Substitutions in a nanobody against a Hyphomicrobiales phage tail protein

The binder covered a surface made mostly of beta strands on its target, a phage tail protein from Hyphomicrobiales. Aromatic and aliphatic side chains lay among polar ones on these strands, and the adjoining loops added several charges. The nanobody reached this surface with all three binding loops, CDR1, CDR2 and CDR3.

Target sequence: MDRLIYGANWYCDETKQWQRVDETTLPVLEREMVQYVMGGGYFGLDLPAEIRPLSCEQTVNGEYEDLRVHFGRDPGDWTTLRYFQKLINVFPASSNGDVNPTTPTPARALGRVVFLKGLLTSYTPGAVKGLKASAATRLRWQSIVLYHDIVDGRTIHKFDAQNNILIIDGQNYTAEHNRLLAI

Starting binder: QVQLVESGGGLVQPGGSLRLSCAASGFPTNPNYYYAMGWFRQAPGQGLEAVAAIDNLFGLKYYADSVKGRFTISRDNSKNTLYLQMNSLRAEDTAVYYCAASHFFDRDLGFDMEYWGQGTLVTVSS

Predicted starting complex, target first:
Amino acid sequence: MDRLIYGANWYCDETKQWQRVDETTLPVLEREMVQYVMGGGYFGLDLPAEIRPLSCEQTVNGEYEDLRVHFGRDPGDWTTLRYFQKLINVFPASSNGDVNPTTPTPARALGRVVFLKGLLTSYTPGAVKGLKASAATRLRWQSIVLYHDIVDGRTIHKFDAQNNILIIDGQNYTAEHNRLLAI
Amino acid sequence: QVQLVESGGGLVQPGGSLRLSCAASGFPTNPNYYYAMGWFRQAPGQGLEAVAAIDNLFGLKYYADSVKGRFTISRDNSKNTLYLQMNSLRAEDTAVYYCAASHFFDRDLGFDMEYWGQGTLVTVSS
């Protein structure tokens, strides 16, 4: 089943940014890997550890002081980013894999909401040549303390560093961990 | 099953105020389940217009340009009730106002509202 991004929009705090944004790179989800060598063994096995710190990047088509004021904030004075994606299933197949269904079915859309909380750690103004701006402004957001990815109302991932919460596909994976740590 | 019930409509003079309520029931109990709820209106002979919306998790609010500064949307999560405070009402605000909900709401990406109330009439006239 092929899903395509049909449209996207983003907000910095409460301010809509969709006409300003040229490109958004959502956080790369990666885990630290640690090599484990069994006693007496000749080869390592890479095993996952903590989720690596998240970051995201954006390019915007100009200079916006209401974005720039987010730079230089300290931990605790977080900026909230919200990304809205409309996903569409371009070629819905029947249950038997028939790509030429007898009844035409309109493409269906799904809503994805991604919520981020972090700090603007890099603001790179676009180059200016003569009387024209010639490059987009680049923003990098780091110190992501909350990442919440929701599809069709259901939580796919929630990583909340401040509250030590890990949810995957609606399931809370930190409840047992917190109980064992007496937290 | 989700049900939305509006109340608070009526007749009001220009410059007056009115508060609409929308009682919601049948939503999933998962505390991380995302909904956006909003108010839509339809004046006689006009199409449907999105007035204001709010989500249940992140506090994102939307207002139509025609109502910014005059209308305030809010939600009471403990009562699962959506409100629209309408101040400085004008004759052009006369419409049937509908409560609606969806798993996704963005004015520019689409208004695929999944659940609708029956509407409440607001009339602004001398």

All structures were modeled, so every effect on binding was a prediction and not a measurement. Each mutant was made from, and compared with, the best design so far, called the reference. Residues belong to the binder unless marked as the target's.

1. The first mutant combined Y34P in CDR1 with D112R in CDR3. Y34 had rested against target V113 and I150 and shared a backbone hydrogen bond with target G153, while D112 had no steady contact. According to the prediction, the pair made the binder far worse at holding the target, and it was dropped. No reliable pose emerged. Proline lacks an amide hydrogen and restricts the backbone, so it may have disrupted both pairing and packing.

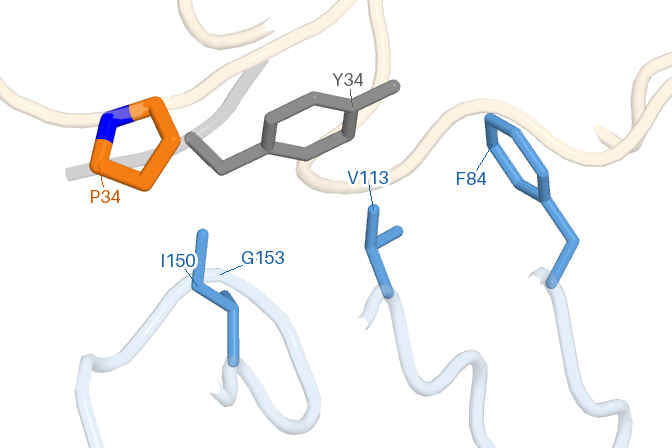
Y34P laid onto the earlier pose, with the old side chain gray, the new one orange, and target F84, V113, I150 and G153 blue. Here and below, any dashes link polar atoms that lie close in one sampled model; the text counts only contacts that most of the models share.

2. F104L and D106K both altered CDR3. F104 had lain against target F84, Q85 and G111, and D106 had hydrogen-bonded to target N9 and Y11. Applied to this binder, they yielded a far looser predicted complex and were discarded. The binder could not be placed with confidence. Losing the ring, reversing the charge, or both could have been responsible.

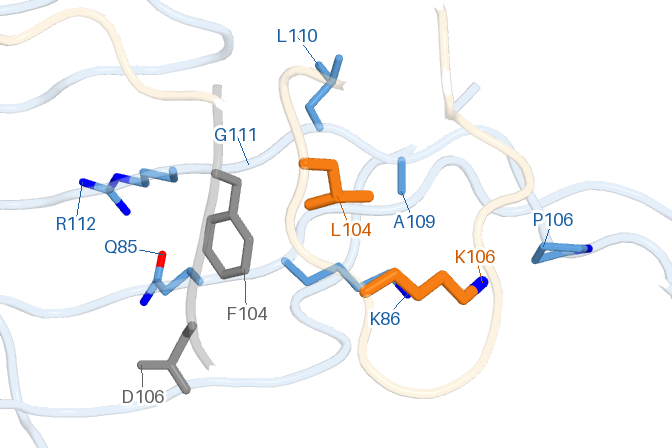
F104L and D106K with target Q85, K86, P106, A109, L110, G111 and R112.

3. F58Y in CDR2 accompanied H103T in CDR3. F58 had contacted target R82, V113, F115 and I150, with a backbone hydrogen bond to that arginine, and H103 had touched target D152 and G153. When both were introduced, the computed verdict was a large improvement, and this mutant became the reference. Y58 lay against target F115 and L146 and hydrogen-bonded to target H148, while T103 added a hydrogen bond to target D152. Elsewhere, Y34 reached target F115 and D108 bonded to target N9, though L60 left target Y11. Either new hydroxyl may have helped by finding a polar partner.

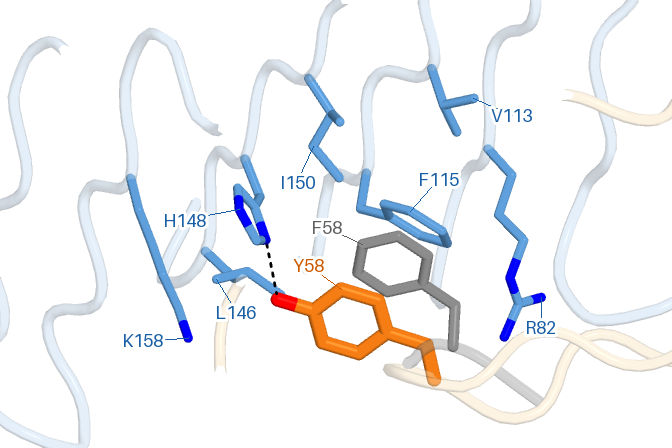
F58Y with target R82, V113, F115, L146, H148, I150 and K158.

4. Y34N replaced the ring lying on target V113, F115 and I150, and D106H replaced the carboxylate bonded to target N9 and Y11. In summary, the pair was a large predicted setback and was not kept. No dependable pose was found. Asparagine probably suited the hydrophobic patch poorly, although the histidine could also have contributed.

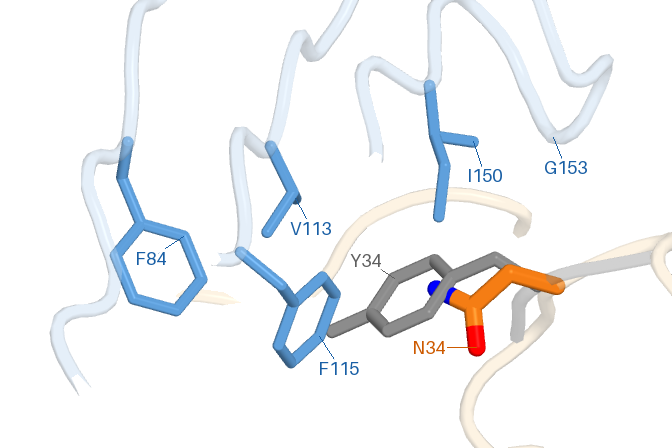
Y34N with target F84, V113, F115, I150 and G153.

5. N32Y in CDR1 came with F111I in CDR3. N32 had hydrogen-bonded to target T155 and K158 and touched target I167, and F111 had leaned on target L110. With both included, the binder was predicted to track the reference closely, so neither was retained. Y32 traded the bond to target K158 for one to target N172, and I111 met target K86. E114 gained a salt bridge to target R108, but Y34 lost target V113 and D106 its bond to target Y11. Gains and losses apparently canceled.

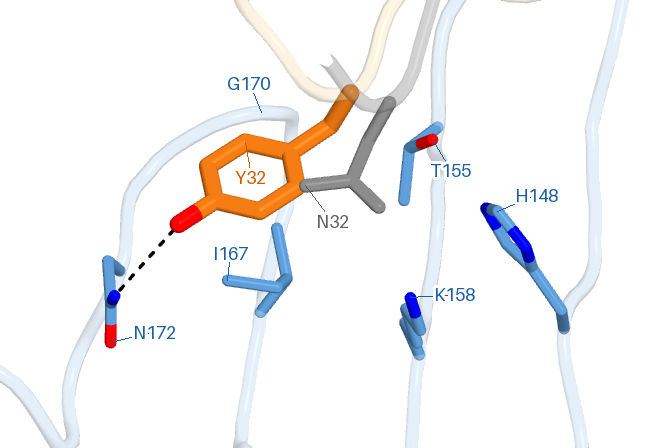
N32Y with target H148, T155, K158, I167, G170 and N172.

6. D106G alone removed a side chain that had hydrogen-bonded to target N9 and Y11 and touched target F84. According to the prediction, it weakened the binder's hold, and the aspartate stayed. G106 made no lasting contact. F105 settled against target F84, but L109 lost its backbone bond to target K86 and F111 left target L110. The aspartate probably both bound the target and helped position CDR3.

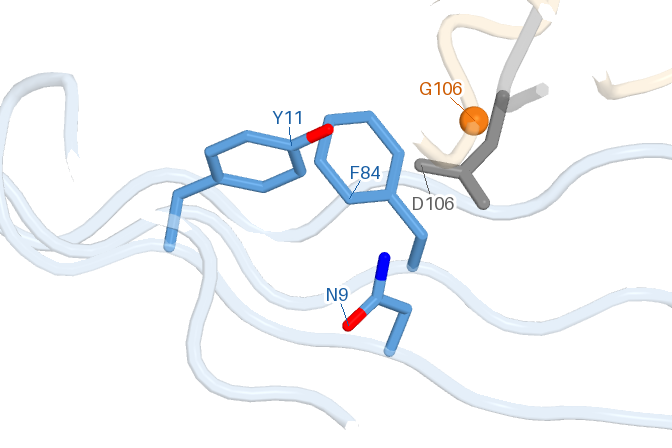
D106G with target N9, Y11 and F84.

7. F105L and D108Q were paired in CDR3. F105 had only grazed target F84, whereas D108 had formed a salt bridge with target K16 and a hydrogen bond with target N9. Together they yielded a looser binder in the model and were set aside. L105 remained peripheral, and Q108 lay against target K16 and W18 without either polar link. F104 also lost target R112, and D106 its bond to target Y11. Removing the charge beside the lysine seemed the likelier cause.

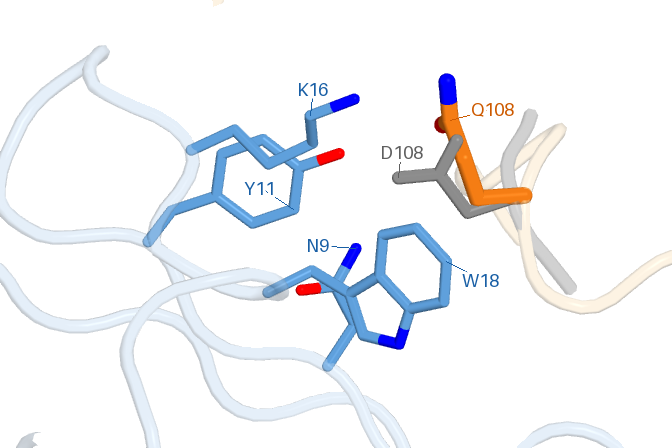
D108Q with target N9, Y11, K16 and W18.

8. D112T changed a CDR3 residue with no stable partner on the target. When it was introduced, the predicted verdict for binding was essentially no change, and the reference stood. T112 found no partner either, suggesting that this charge mattered little.

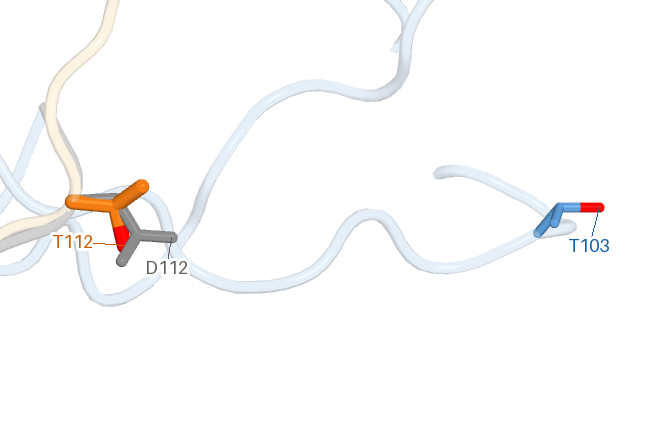
D112T with target T103.

9. L60Y in CDR2 joined L109F in CDR3. L60 had touched target R82 and F84, and L109 had covered target G7, A8 and F84, its backbone bonded to target K86. The computed summary was a neutral change, which was not adopted. Y60 hydrogen-bonded to target T80 and contacted target R82 and F115. F109 lay over target G7, A8 and N9 but lacked the backbone bond. A gain at one site may have offset a loss at the other.

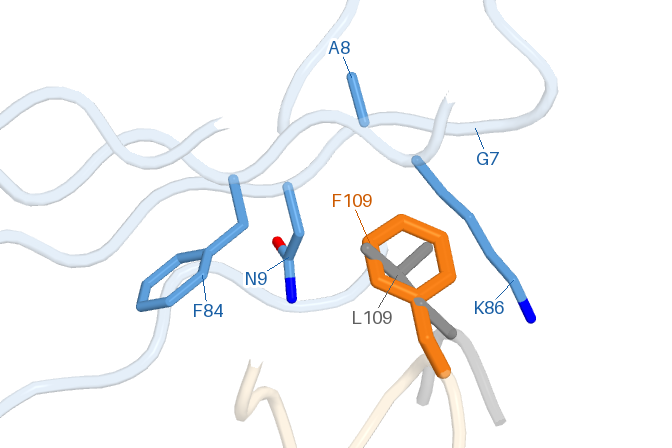
L109F with target G7, A8, N9, F84 and K86.

10. Y34I exchanged the ring on target V113, F115 and I150 for a branched side chain, and R107S altered a CDR3 residue without steady contacts. With these included, the binder was expected to fall far short of the reference, and both were rejected. Its placement was uncertain. Hydrophobicity alone may have been insufficient at position 34, though R107S could have disturbed its own loop.

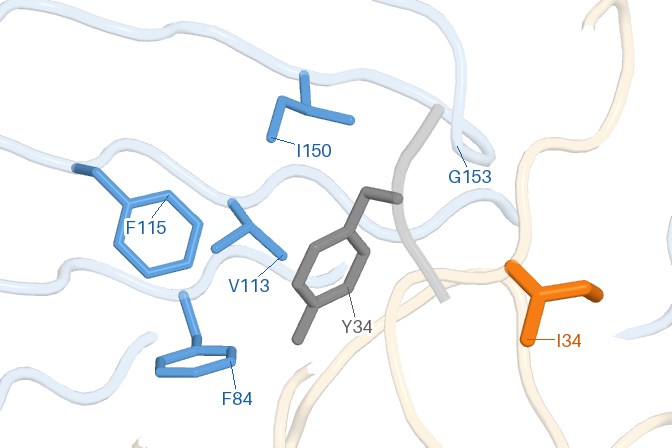
Y34I laid onto the earlier pose, with target F84, V113, F115, I150 and G153.

11. Y34L replaced the same ring, alongside D112Y at a position that had not engaged the target. According to the prediction, the mutant held the target far less well, and it was dropped. L34 kept target V113 and I150 and the backbone bond to target G153, but no longer reached target F115. Y112 made no steady contact, and F104 lost target R112. Since D112T had been tolerated, suspicion fell on the leucine, although a bulky Y112 might have behaved differently.

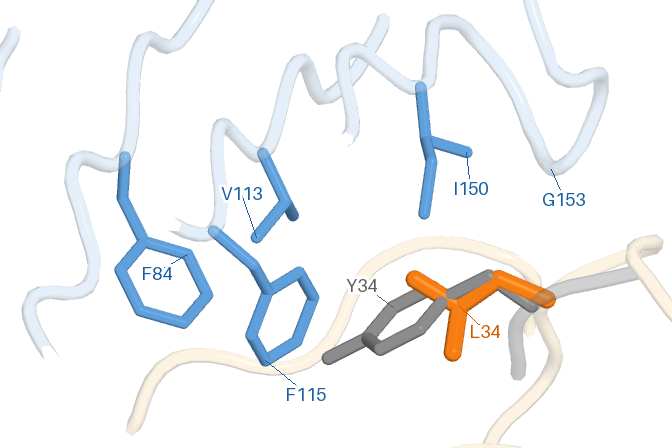
Y34L with target F84, V113, F115, I150 and G153.

12. N30H and N32I both lay in CDR1. N30 had brushed target G170, and N32 had bonded to target T155 and K158 beside target I167. Applied to the reference, they yielded weaker predicted binding and were discarded. H30 had no stable contact. I32 held target T155 through its backbone and touched target G170, but lost target K158 and I167. Y33, D108 and F111 each lost a contact too, so the cost may have spread beyond CDR1.

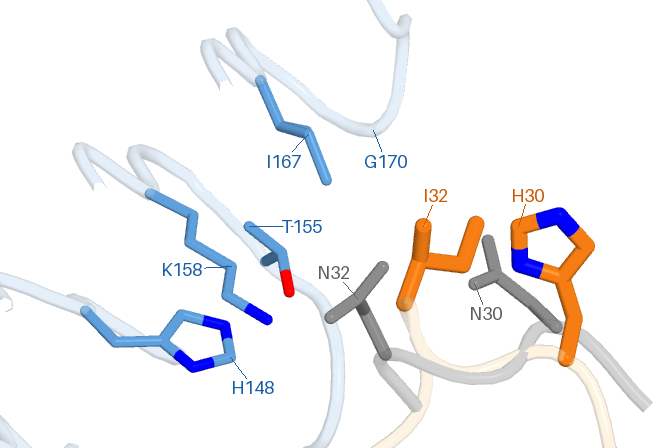
N32I and N30H with target H148, T155, K158, I167 and G170.

13. Y34W and Y58Q changed two tyrosines that had shared target F115, with Y58 also touching target L146 and bonding to target H148. On their introduction, the modeled verdict was impairment, and both tyrosines stayed. W34 preserved the hydrophobic contacts and backbone bond, whereas Q58 scarcely reached target L146 and H148. Hydrogen bonds from N32 to target K158 and from D106 to target Y11 also vanished. Losing the ring at 58 plausibly explained much of the decline.

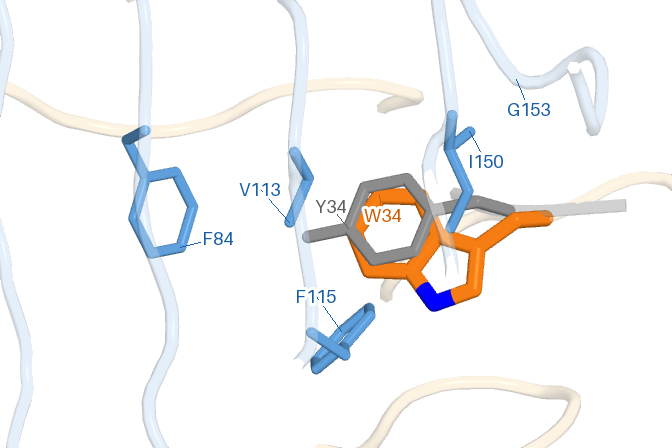
Y34W with target F84, V113, F115, I150 and G153.

14. Y34D put a carboxylate where tyrosine had covered target V113, F115 and I150, and L60T shortened a side chain that had met target R82 and F84. The pair amounted to a large predicted setback and was not kept. The model gave no trustworthy pose. Burying a charge against hydrophobic residues was probably costly, and the threonine's share was unknown.

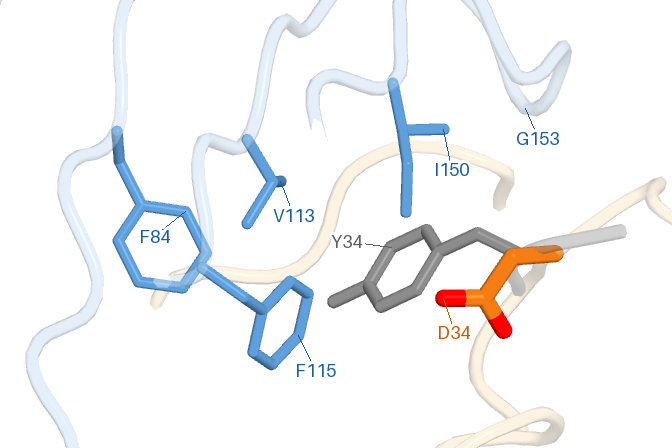
Y34D with target F84, V113, F115, I150 and G153.

15. N32Y and L60Y were now combined. N32 had engaged target T155, K158 and I167, and L60 had rested on target R82 and F84. With both included, the binder was predicted to outbind the reference, which it replaced. Y32 kept the backbone bond to target T155 and lay against target K158 and I167. Y60 bonded to target T80 and contacted target R82 and F115. N30 gained a hydrogen bond to the backbone of target G170, and D106 packed against target Y11. The larger rings probably covered more surface. Each had appeared in a neutral mutant, so either their earlier partners had masked a benefit or both were needed.

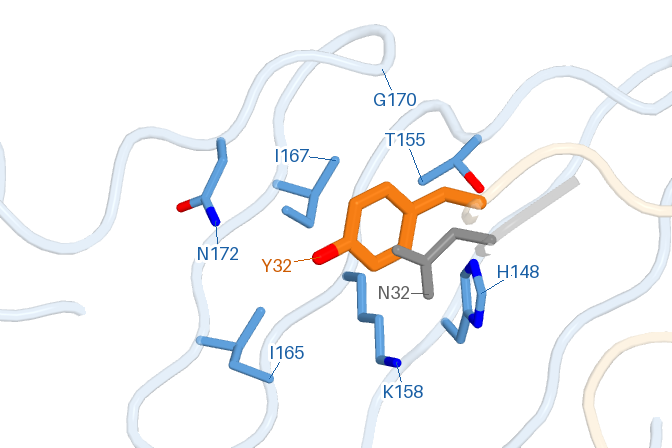
N32Y with target H148, T155, K158, I165, I167, G170 and N172.

16. Y58V and F104L made two aromatic positions aliphatic. Y58 had engaged target F115, L146 and H148, and F104 had spanned target F84, Q85, G111, R112 and V113. According to the prediction, the binder became far worse at holding the target, and both rings were retained. V58 reached only target F115, L104 reached only target F84 and G111, and T103 lost its bond to target D152. The smaller side chains likely left both sites underfilled.

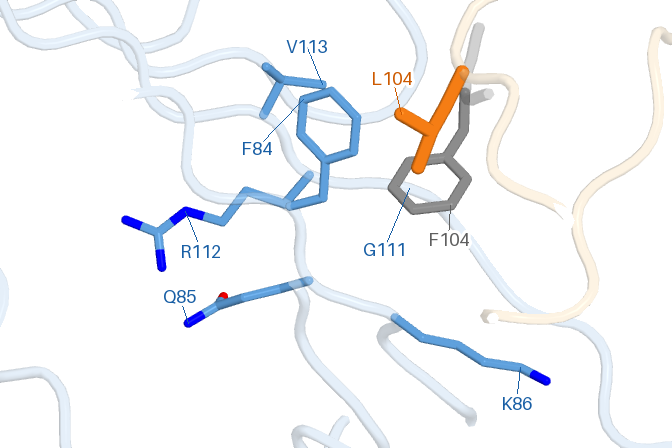
F104L with target F84, Q85, K86, G111, R112 and V113.

17. N30D altered the asparagine bonded to the backbone of target G170. It yielded a binder computed to be about equivalent to the reference and was not adopted. D30 only skimmed that glycine, suggesting that this peripheral hydrogen bond was worth little.

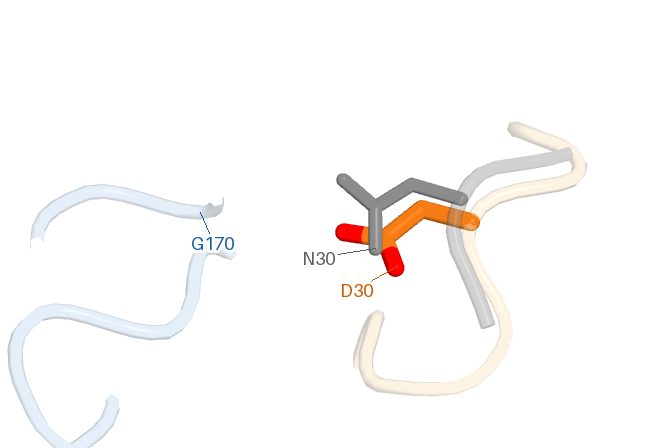
N30D with target G170.

18. A36V enlarged a CDR1 residue that had no steady target contact. When it was introduced, the predicted verdict was improvement, and the mutant became the reference. V36 made no steady contact either, so the contacts did not explain the gain. Valine may have supported the loops from within the nanobody.

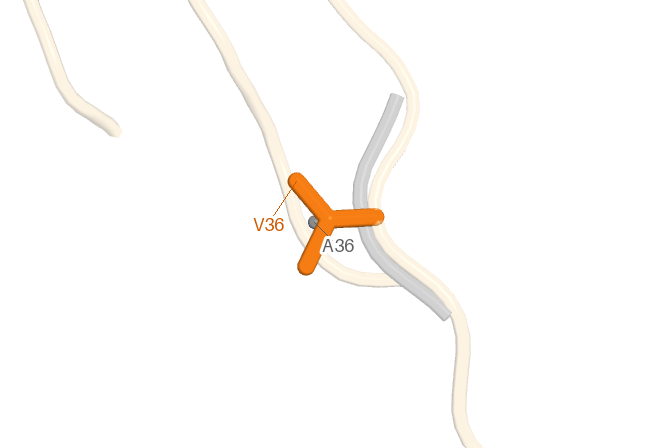
A36V, with no target residue close enough to be drawn.

The best design was mutant 18, carrying N32Y, A36V, F58Y, L60Y and H103T. It was predicted to bind far better than the start, with a confidently modeled interface.

Final binder: QVQLVESGGGLVQPGGSLRLSCAASGFPTNPYYYYVMGWFRQAPGQGLEAVAAIDNLYGYKYYADSVKGRFTISRDNSKNTLYLQMNSLRAEDTAVYYCAASTFFDRDLGFDMEYWGQGTLVTVSS

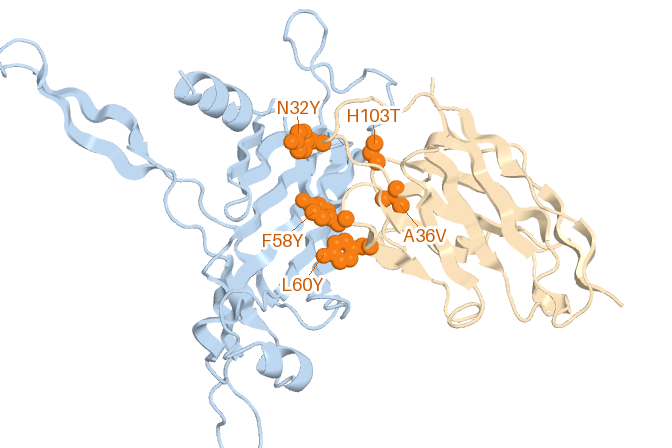
The whole final complex, with the target pale blue, the binder pale orange, and side chains that differ from the start as orange spheres.

Overall, the predictions favored aromatic side chains over the strand surface around target F84, V113, F115 and I150. Y34 combined packing with a backbone bond to target G153, Y58 added a hydrogen bond to target H148, and F104 spanned neighboring strands. Tyrosines at 32 and 60 were favored together, as was valine at 36, away from direct contact.

Around this core, the models favored matched polar groups: T103 by target D152, D106 by target N9 and Y11, and D108 by target K16. Positions 30 and 112 tolerated aspartate and threonine, respectively.

The changes to avoid were removing the rings at 58 and 104, removing the carboxylates at 106 and 108, and replacing Y34, especially with a nonaromatic residue. Among these, only the loss of D106 was tested alone, so the other warnings were inferred from paired substitutions.